# Designing a nanobody against a gamma-glutamylcyclotransferase family protein

The target is a gamma-glutamylcyclotransferase family protein from Oceanospirillales.

Target sequence: MEQLVFVYGSLRQGAHCHERMAGAHFLGFEQTPPIYAFYSLGLYPAAVEGGNQRLLGEIYRVNPLQLELLDQFERYPDLYQRSRIPSRYGHSWIYTMPRPPADGRLLGHGDWLLEI

Starting nanobody, numbered sequentially along the chain: QVQLQESGGGLVQAGGSLRLSCAASGTISSSDTMGWYRQAPGKERELVASILGPDFIVYADSVKGRFTISRDNAKNTVYLQMNSLKPEDTAVYYCAVLQYSGPGYTRVTRYWGQGTQVTVSS

Every structure here is computed, so each effect on binding is a prediction rather than a measurement.

## Ser50Asp, Phe56Asp and Ile57Met

What do these three CDR2 swaps do to the binder's affinity?

Prediction: They lower it sharply.

In the parent, the best design so far, Ser50 rests against target Leu114 and Ile57 grazes target Gln31. Phe56 covers target strand residues Phe29, Glu30, Gln31 and Leu56, plus loop residue Arg88. The new design has no reliable pose. Burying charges near hydrophobic side chains is probably costly, but no single swap can be blamed.

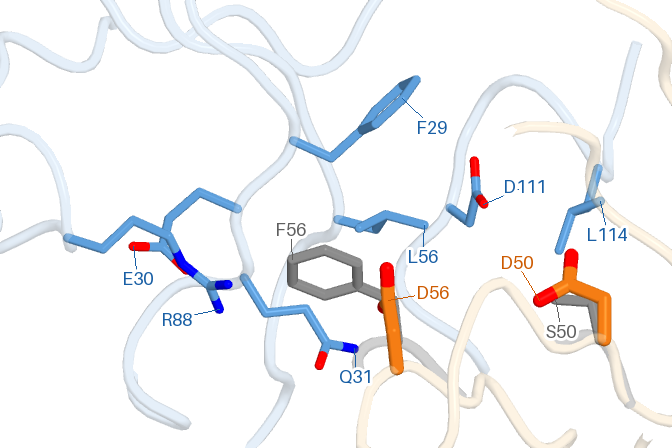
Phe56Asp and Ser50Asp on the parent's pose near target Phe29, Arg88 and Leu114, with old side chains gray, new ones orange and target residues blue. Each close-up shows one of several predicted models, with close polar atoms joined by dashes; the description keeps to bonds found in a majority of the models.

## Phe56Thr

Is Phe56Thr a gain-of-affinity swap?

Prediction: No, affinity falls steeply.

The model no longer places the binder with confidence. Threonine is short and partly polar, so it probably cannot cover the surface around target Phe29 and Leu56 as the ring does.

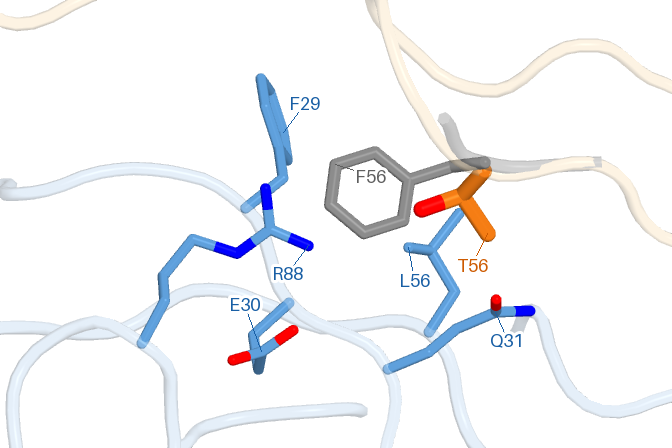
Phe56Thr overlaid on the parent's pose beside target Phe29, Leu56 and Arg88.

## Ser50Asp, Phe56Pro and Tyr105Asn

Would replacing the parent with this triple swap improve our hit?

Prediction: No, it is a major setback.

No dependable pose emerges. Proline removes the ring at 56 and constrains the backbone, while aspartate brings charge toward target Leu114. Tyr105, in CDR3, only brushes target Gln13 in the parent. The three effects cannot be separated.

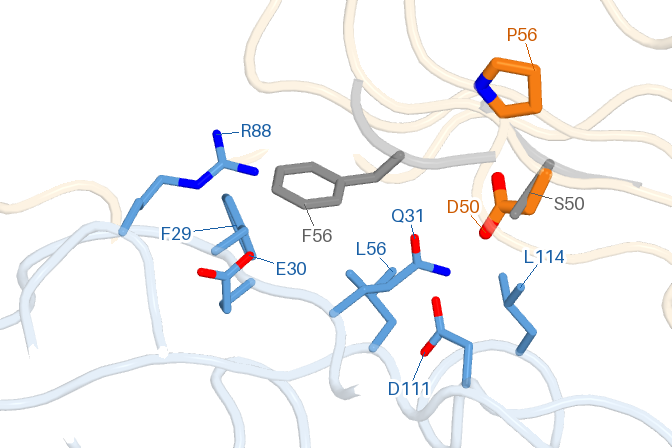
Phe56Pro and Ser50Asp overlaid on the parent's pose near target Phe29, Leu56 and Leu114.

## Tyr105Phe

Where does Tyr105Phe belong: stronger binder, weaker binder or no change?

Prediction: No meaningful change.

Either ring just grazes target Gln13, so the tyrosine hydroxyl seems to contribute little. The parent keeps Tyr105.

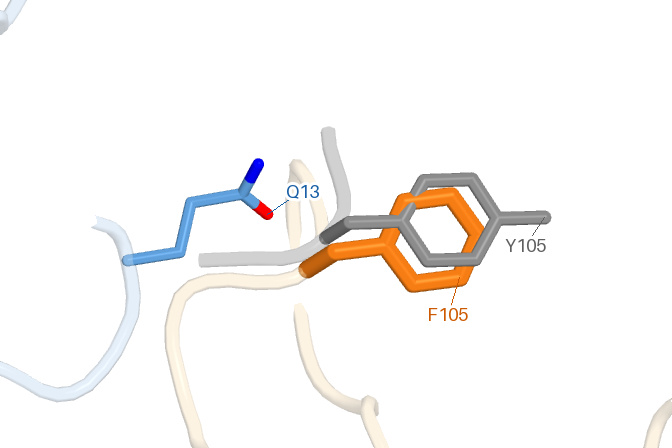
Tyr105Phe beside target Gln13.

## Arg110Ile

Does Arg110Ile leave binding intact?

Prediction: No, it badly impairs binding.

In the parent, this CDR3 arginine hydrogen-bonds to the backbone of target Leu113 and lies against target Ile116. Isoleucine has neither the reach nor a side-chain donor, which may explain why the pose becomes uncertain.

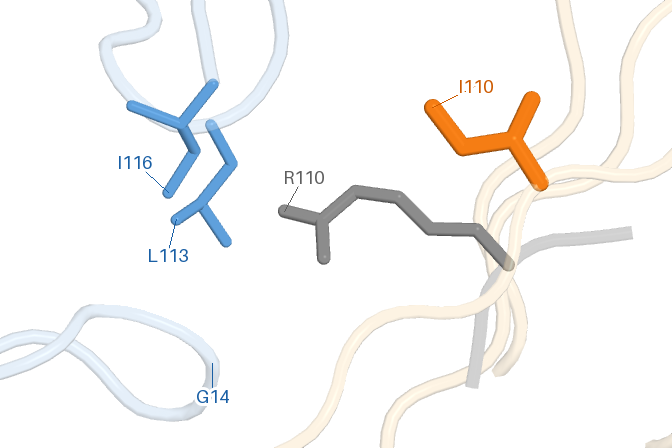
Arg110Ile with target Gly14, Leu113 and Ile116.

## Leu98Lys

Does Leu98Lys compromise recognition of the target?

Prediction: Yes, severely.

Leu98, in CDR3, nestles against the target's helical Leu113 and Leu114. With lysine, no convincing pose remains. A charge probably loses favorable contact with water here and gets little back from two leucines.

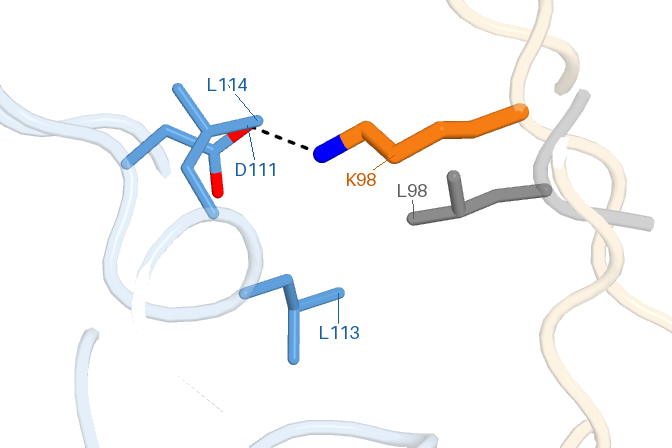
Leu98Lys with target Asp111, Leu113 and Leu114.

## Tyr105Gly

What does Tyr105Gly do to affinity?

Prediction: It raises it substantially.

Tyrosine grazes target Gln13, and glycine lightly touches both Gln13 and His18. So small a difference does not explain the gain. Perhaps losing the side chain lets CDR3 adopt a better-fitting shape. This design becomes the parent.

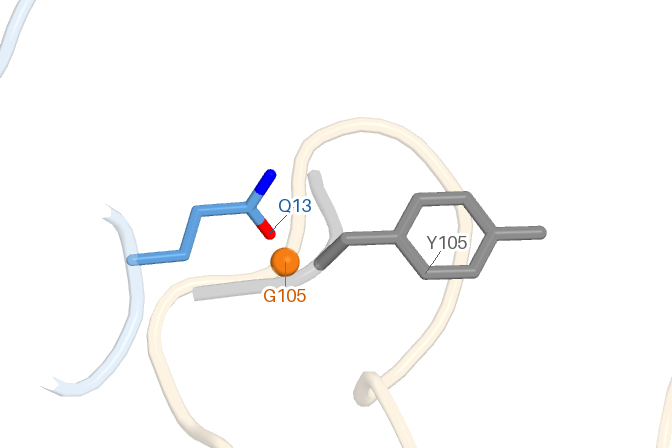
Tyr105Gly beside target Gln13.

## Leu52Glu

Is Leu52Glu a gain-of-affinity swap?

Prediction: No, it greatly reduces affinity.

The parent's Leu52, in CDR2, leans on target Phe29. Glutamate leaves the binder without a trustworthy pose, plausibly because a negative charge is poorly accommodated against that ring.

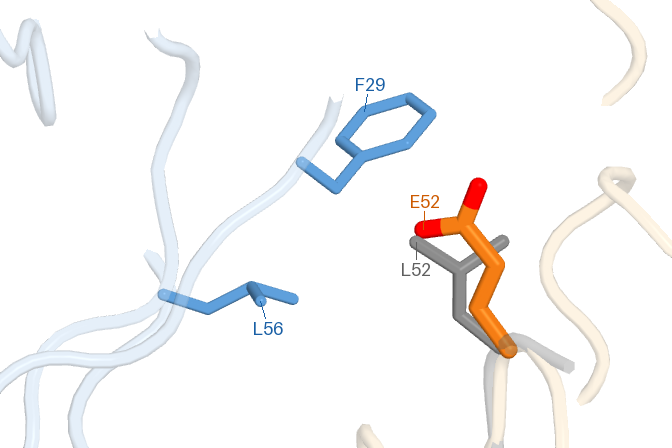
Leu52Glu overlaid on the parent's pose near target Phe29 and Leu56.

## Gly105Asp

Would trading the parent for Gly105Asp improve our hit?

Prediction: No, it is a setback.

Aspartate keeps the faint contacts with target Gln13 and His18. Elsewhere, binder Tyr100 gains target Leu113 and binder Pro103 gains target Phe26, while binder Arg110 loses its packing against target Ile116. These shifts suggest a rearranged loop and fit a preference for glycine's flexibility. Gly105 stays.

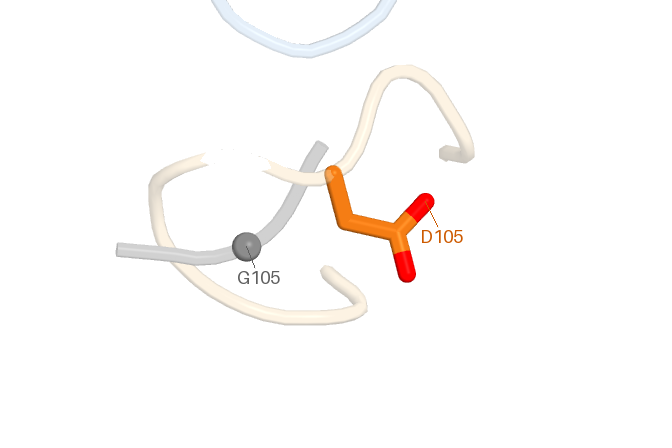
Gly105Asp with the parent laid onto the new pose, and no target residue near enough to draw.

## Phe56Arg

Is Phe56Arg a stronger binder, a weaker one or no different?

Prediction: A much weaker binder.

The ring's contacts give way to an uncertain pose. Arginine is long enough, but it would bring charge onto target Phe29 and Leu56 and close to the like charge of target Arg88. Size alone seems insufficient.

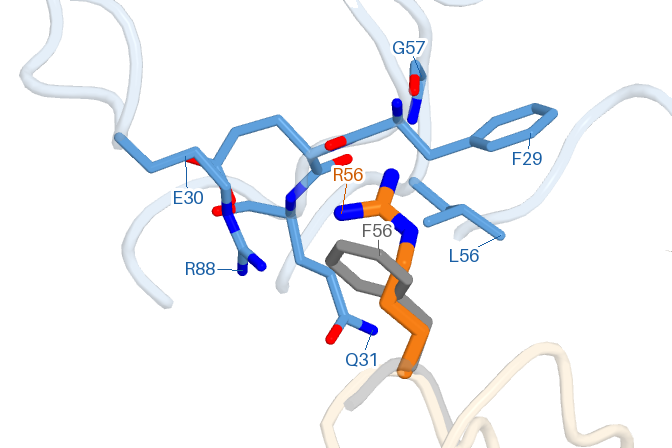
Phe56Arg overlaid on the parent's pose near target Phe29, Leu56 and Arg88.

## Arg110Met

Does binding survive Arg110Met?

Prediction: No, it is heavily impaired.

In this parent, Arg110 hydrogen-bonds to the backbones of target Leu113 and Ile116 and also packs against Ile116. Methionine offers a long, flexible chain but cannot donate those bonds, and no reliable pose results. Together with the isoleucine design, this suggests that arginine's polar tip matters.

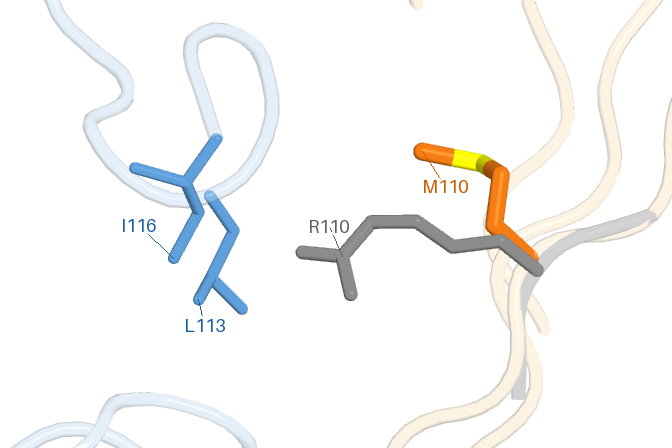
Arg110Met overlaid on the parent's pose beside target Leu113 and Ile116.

## Tyr100Trp

Does Tyr100Trp compromise recognition?

Prediction: Yes, to a large degree.

Tyr100, in CDR3, sits against target Phe29. Tryptophan keeps that contact and adds target Gln13 and Leu113, so the contacts do not explain the loss. The larger ring may fit with strain: touching more of the target need not mean fitting it better.

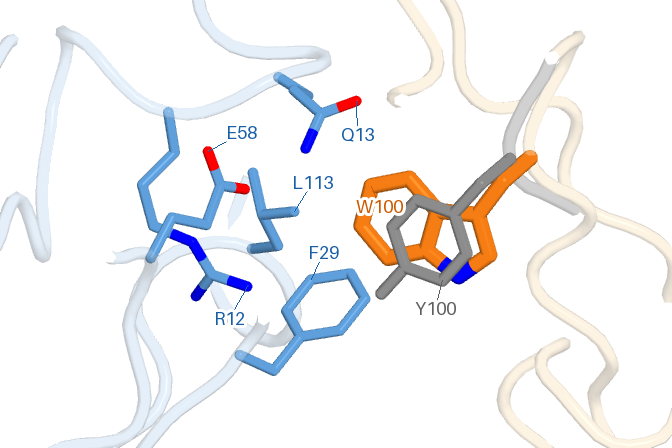
Tyr100Trp among target Gln13, Phe29 and Leu113.

## Phe56Leu

What does Phe56Leu do to affinity?

Prediction: It raises it.

Leucine keeps target Phe29, Glu30 and Leu56 but gives up Gln31 and Arg88. Binder Ser50 and Val58 also lose target Leu114, and binder Arg110 loses its bond to the target's Ile116 backbone. These losses do not account for a gain. Leucine may fit the strands more comfortably while keeping the hydrophobic bulk that the polar and proline swaps lack. This design is the new parent.

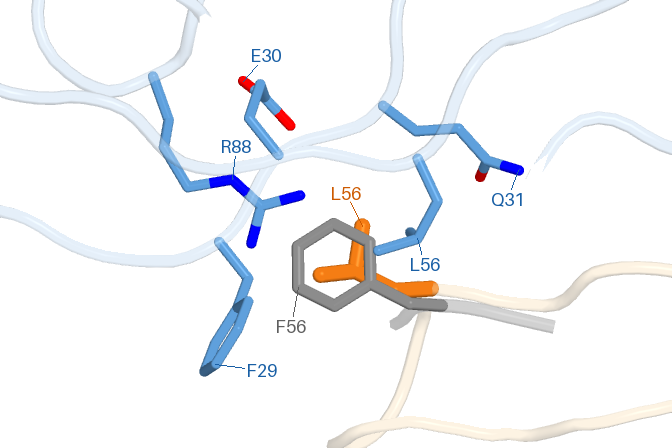
Phe56Leu with target Phe29, Glu30, Gln31, Leu56 and Arg88.

## Leu98Ile

Is Leu98Ile a gain-of-affinity swap?

Prediction: No, affinity is essentially unchanged.

Leucine packs against target Leu114, whereas isoleucine only skims it. Binder Tyr100 meanwhile picks up target Gln13 and Leu113, perhaps compensating. Position 98 appears to tolerate a new hydrophobic shape far better than a positive charge. The parent keeps Leu98.

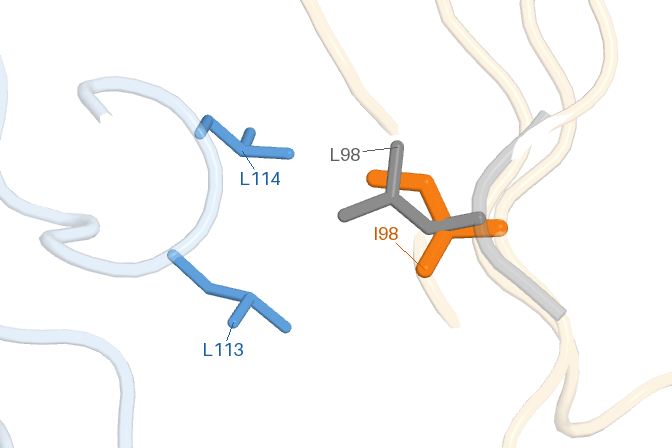
Leu98Ile beside target Leu113 and Leu114.

## Leu56Ile

Would replacing the parent with Leu56Ile improve our hit?

Prediction: No, it is a step back.

Isoleucine retains target Phe29, Glu30 and Leu56 and adds Gln31, while binder Val58 loses target Asp111. Isoleucine branches nearer the backbone than leucine, as threonine does, and that shape may suit this site less well. The binder keeps Leu56.

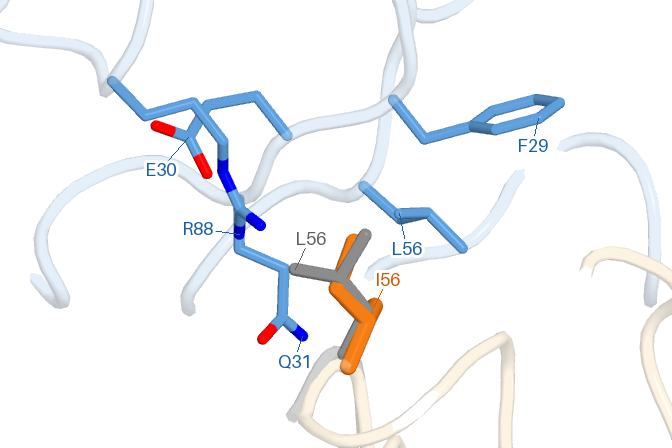
Leu56Ile against target Phe29, Glu30, Gln31 and Leu56.

## Leu52Gln, Val58Thr and Thr106Ser

Where does this triple swap belong: stronger binder, weaker binder or no change?

Prediction: Stronger binder.

Gln52 preserves leucine's contact with target Phe29, suggesting that glutamate's trouble there is charge rather than polarity. In CDR2, Thr58 keeps target His109 but loses valine's contacts with target Leu56 and Asp111. In CDR3, Ser106 exchanges threonine's packing against target His18 for a backbone-to-backbone hydrogen bond with target Gly14.

Elsewhere, binder Asp61 gains a hydrogen bond to target Gln53, and binder Tyr100 gains target Gln13 and Leu113. No swap can be credited alone, and all three are carried forward.

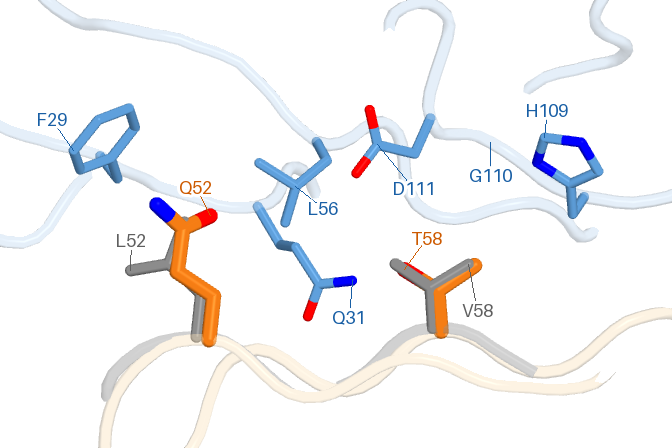
Val58Thr and Leu52Gln near target Phe29, Leu56, His109 and Asp111.

## The final design

The best design carries Leu52Gln, Phe56Leu, Val58Thr, Tyr105Gly and Thr106Ser. It has a confidently modeled interface and is predicted to bind far better than the start.

Final sequence: QVQLQESGGGLVQAGGSLRLSCAASGTISSSDTMGWYRQAPGKERELVASIQGPDLITYADSVKGRFTISRDNAKNTVYLQMNSLKPEDTAVYYCAVLQYSGPGGSRVTRYWGQGTQVTVSS

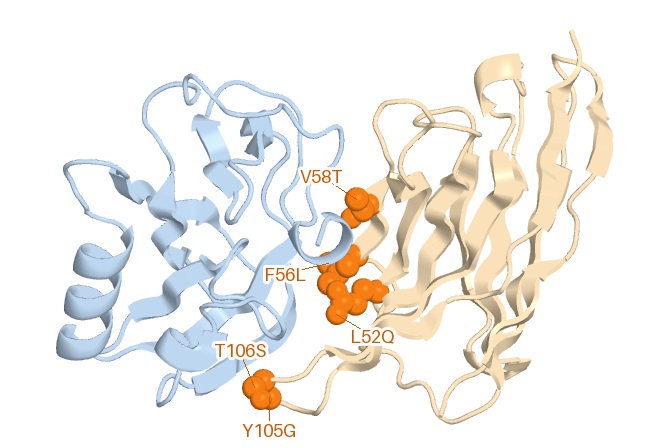
The final complex, with the target pale blue, the binder pale orange and side chains that differ from the start as orange spheres.

## What this target wants

On the target's strands around Phe29, the predictions favor a sizable hydrophobic side chain at binder position 56, with leucine ahead of phenylalanine and isoleucine. They also favor an uncharged residue at 52 and tyrosine over tryptophan at 100.

At the target's Leu113 and Leu114 helix, they favor leucine or isoleucine at binder position 98 and arginine at 110 to bond with the backbone. Near target Gln13, Gly14 and His18, they favor binder Gly105, which in the final model joins Ser106 in forming backbone hydrogen bonds.

Other modeled contacts persist, though no swap tests them. Binder framework residues Tyr37 and Leu47 meet target Leu114, and Asp61 bonds to target Gly108. Binder Asp55 forms a salt bridge with target Arg88, and Val108 rests on target Gln13 and Gly14.

The predictions argue against glutamate at binder position 52, lysine at 98, charged or small polar residues at 56, purely hydrophobic replacements at 110, and rings or aspartate at 105.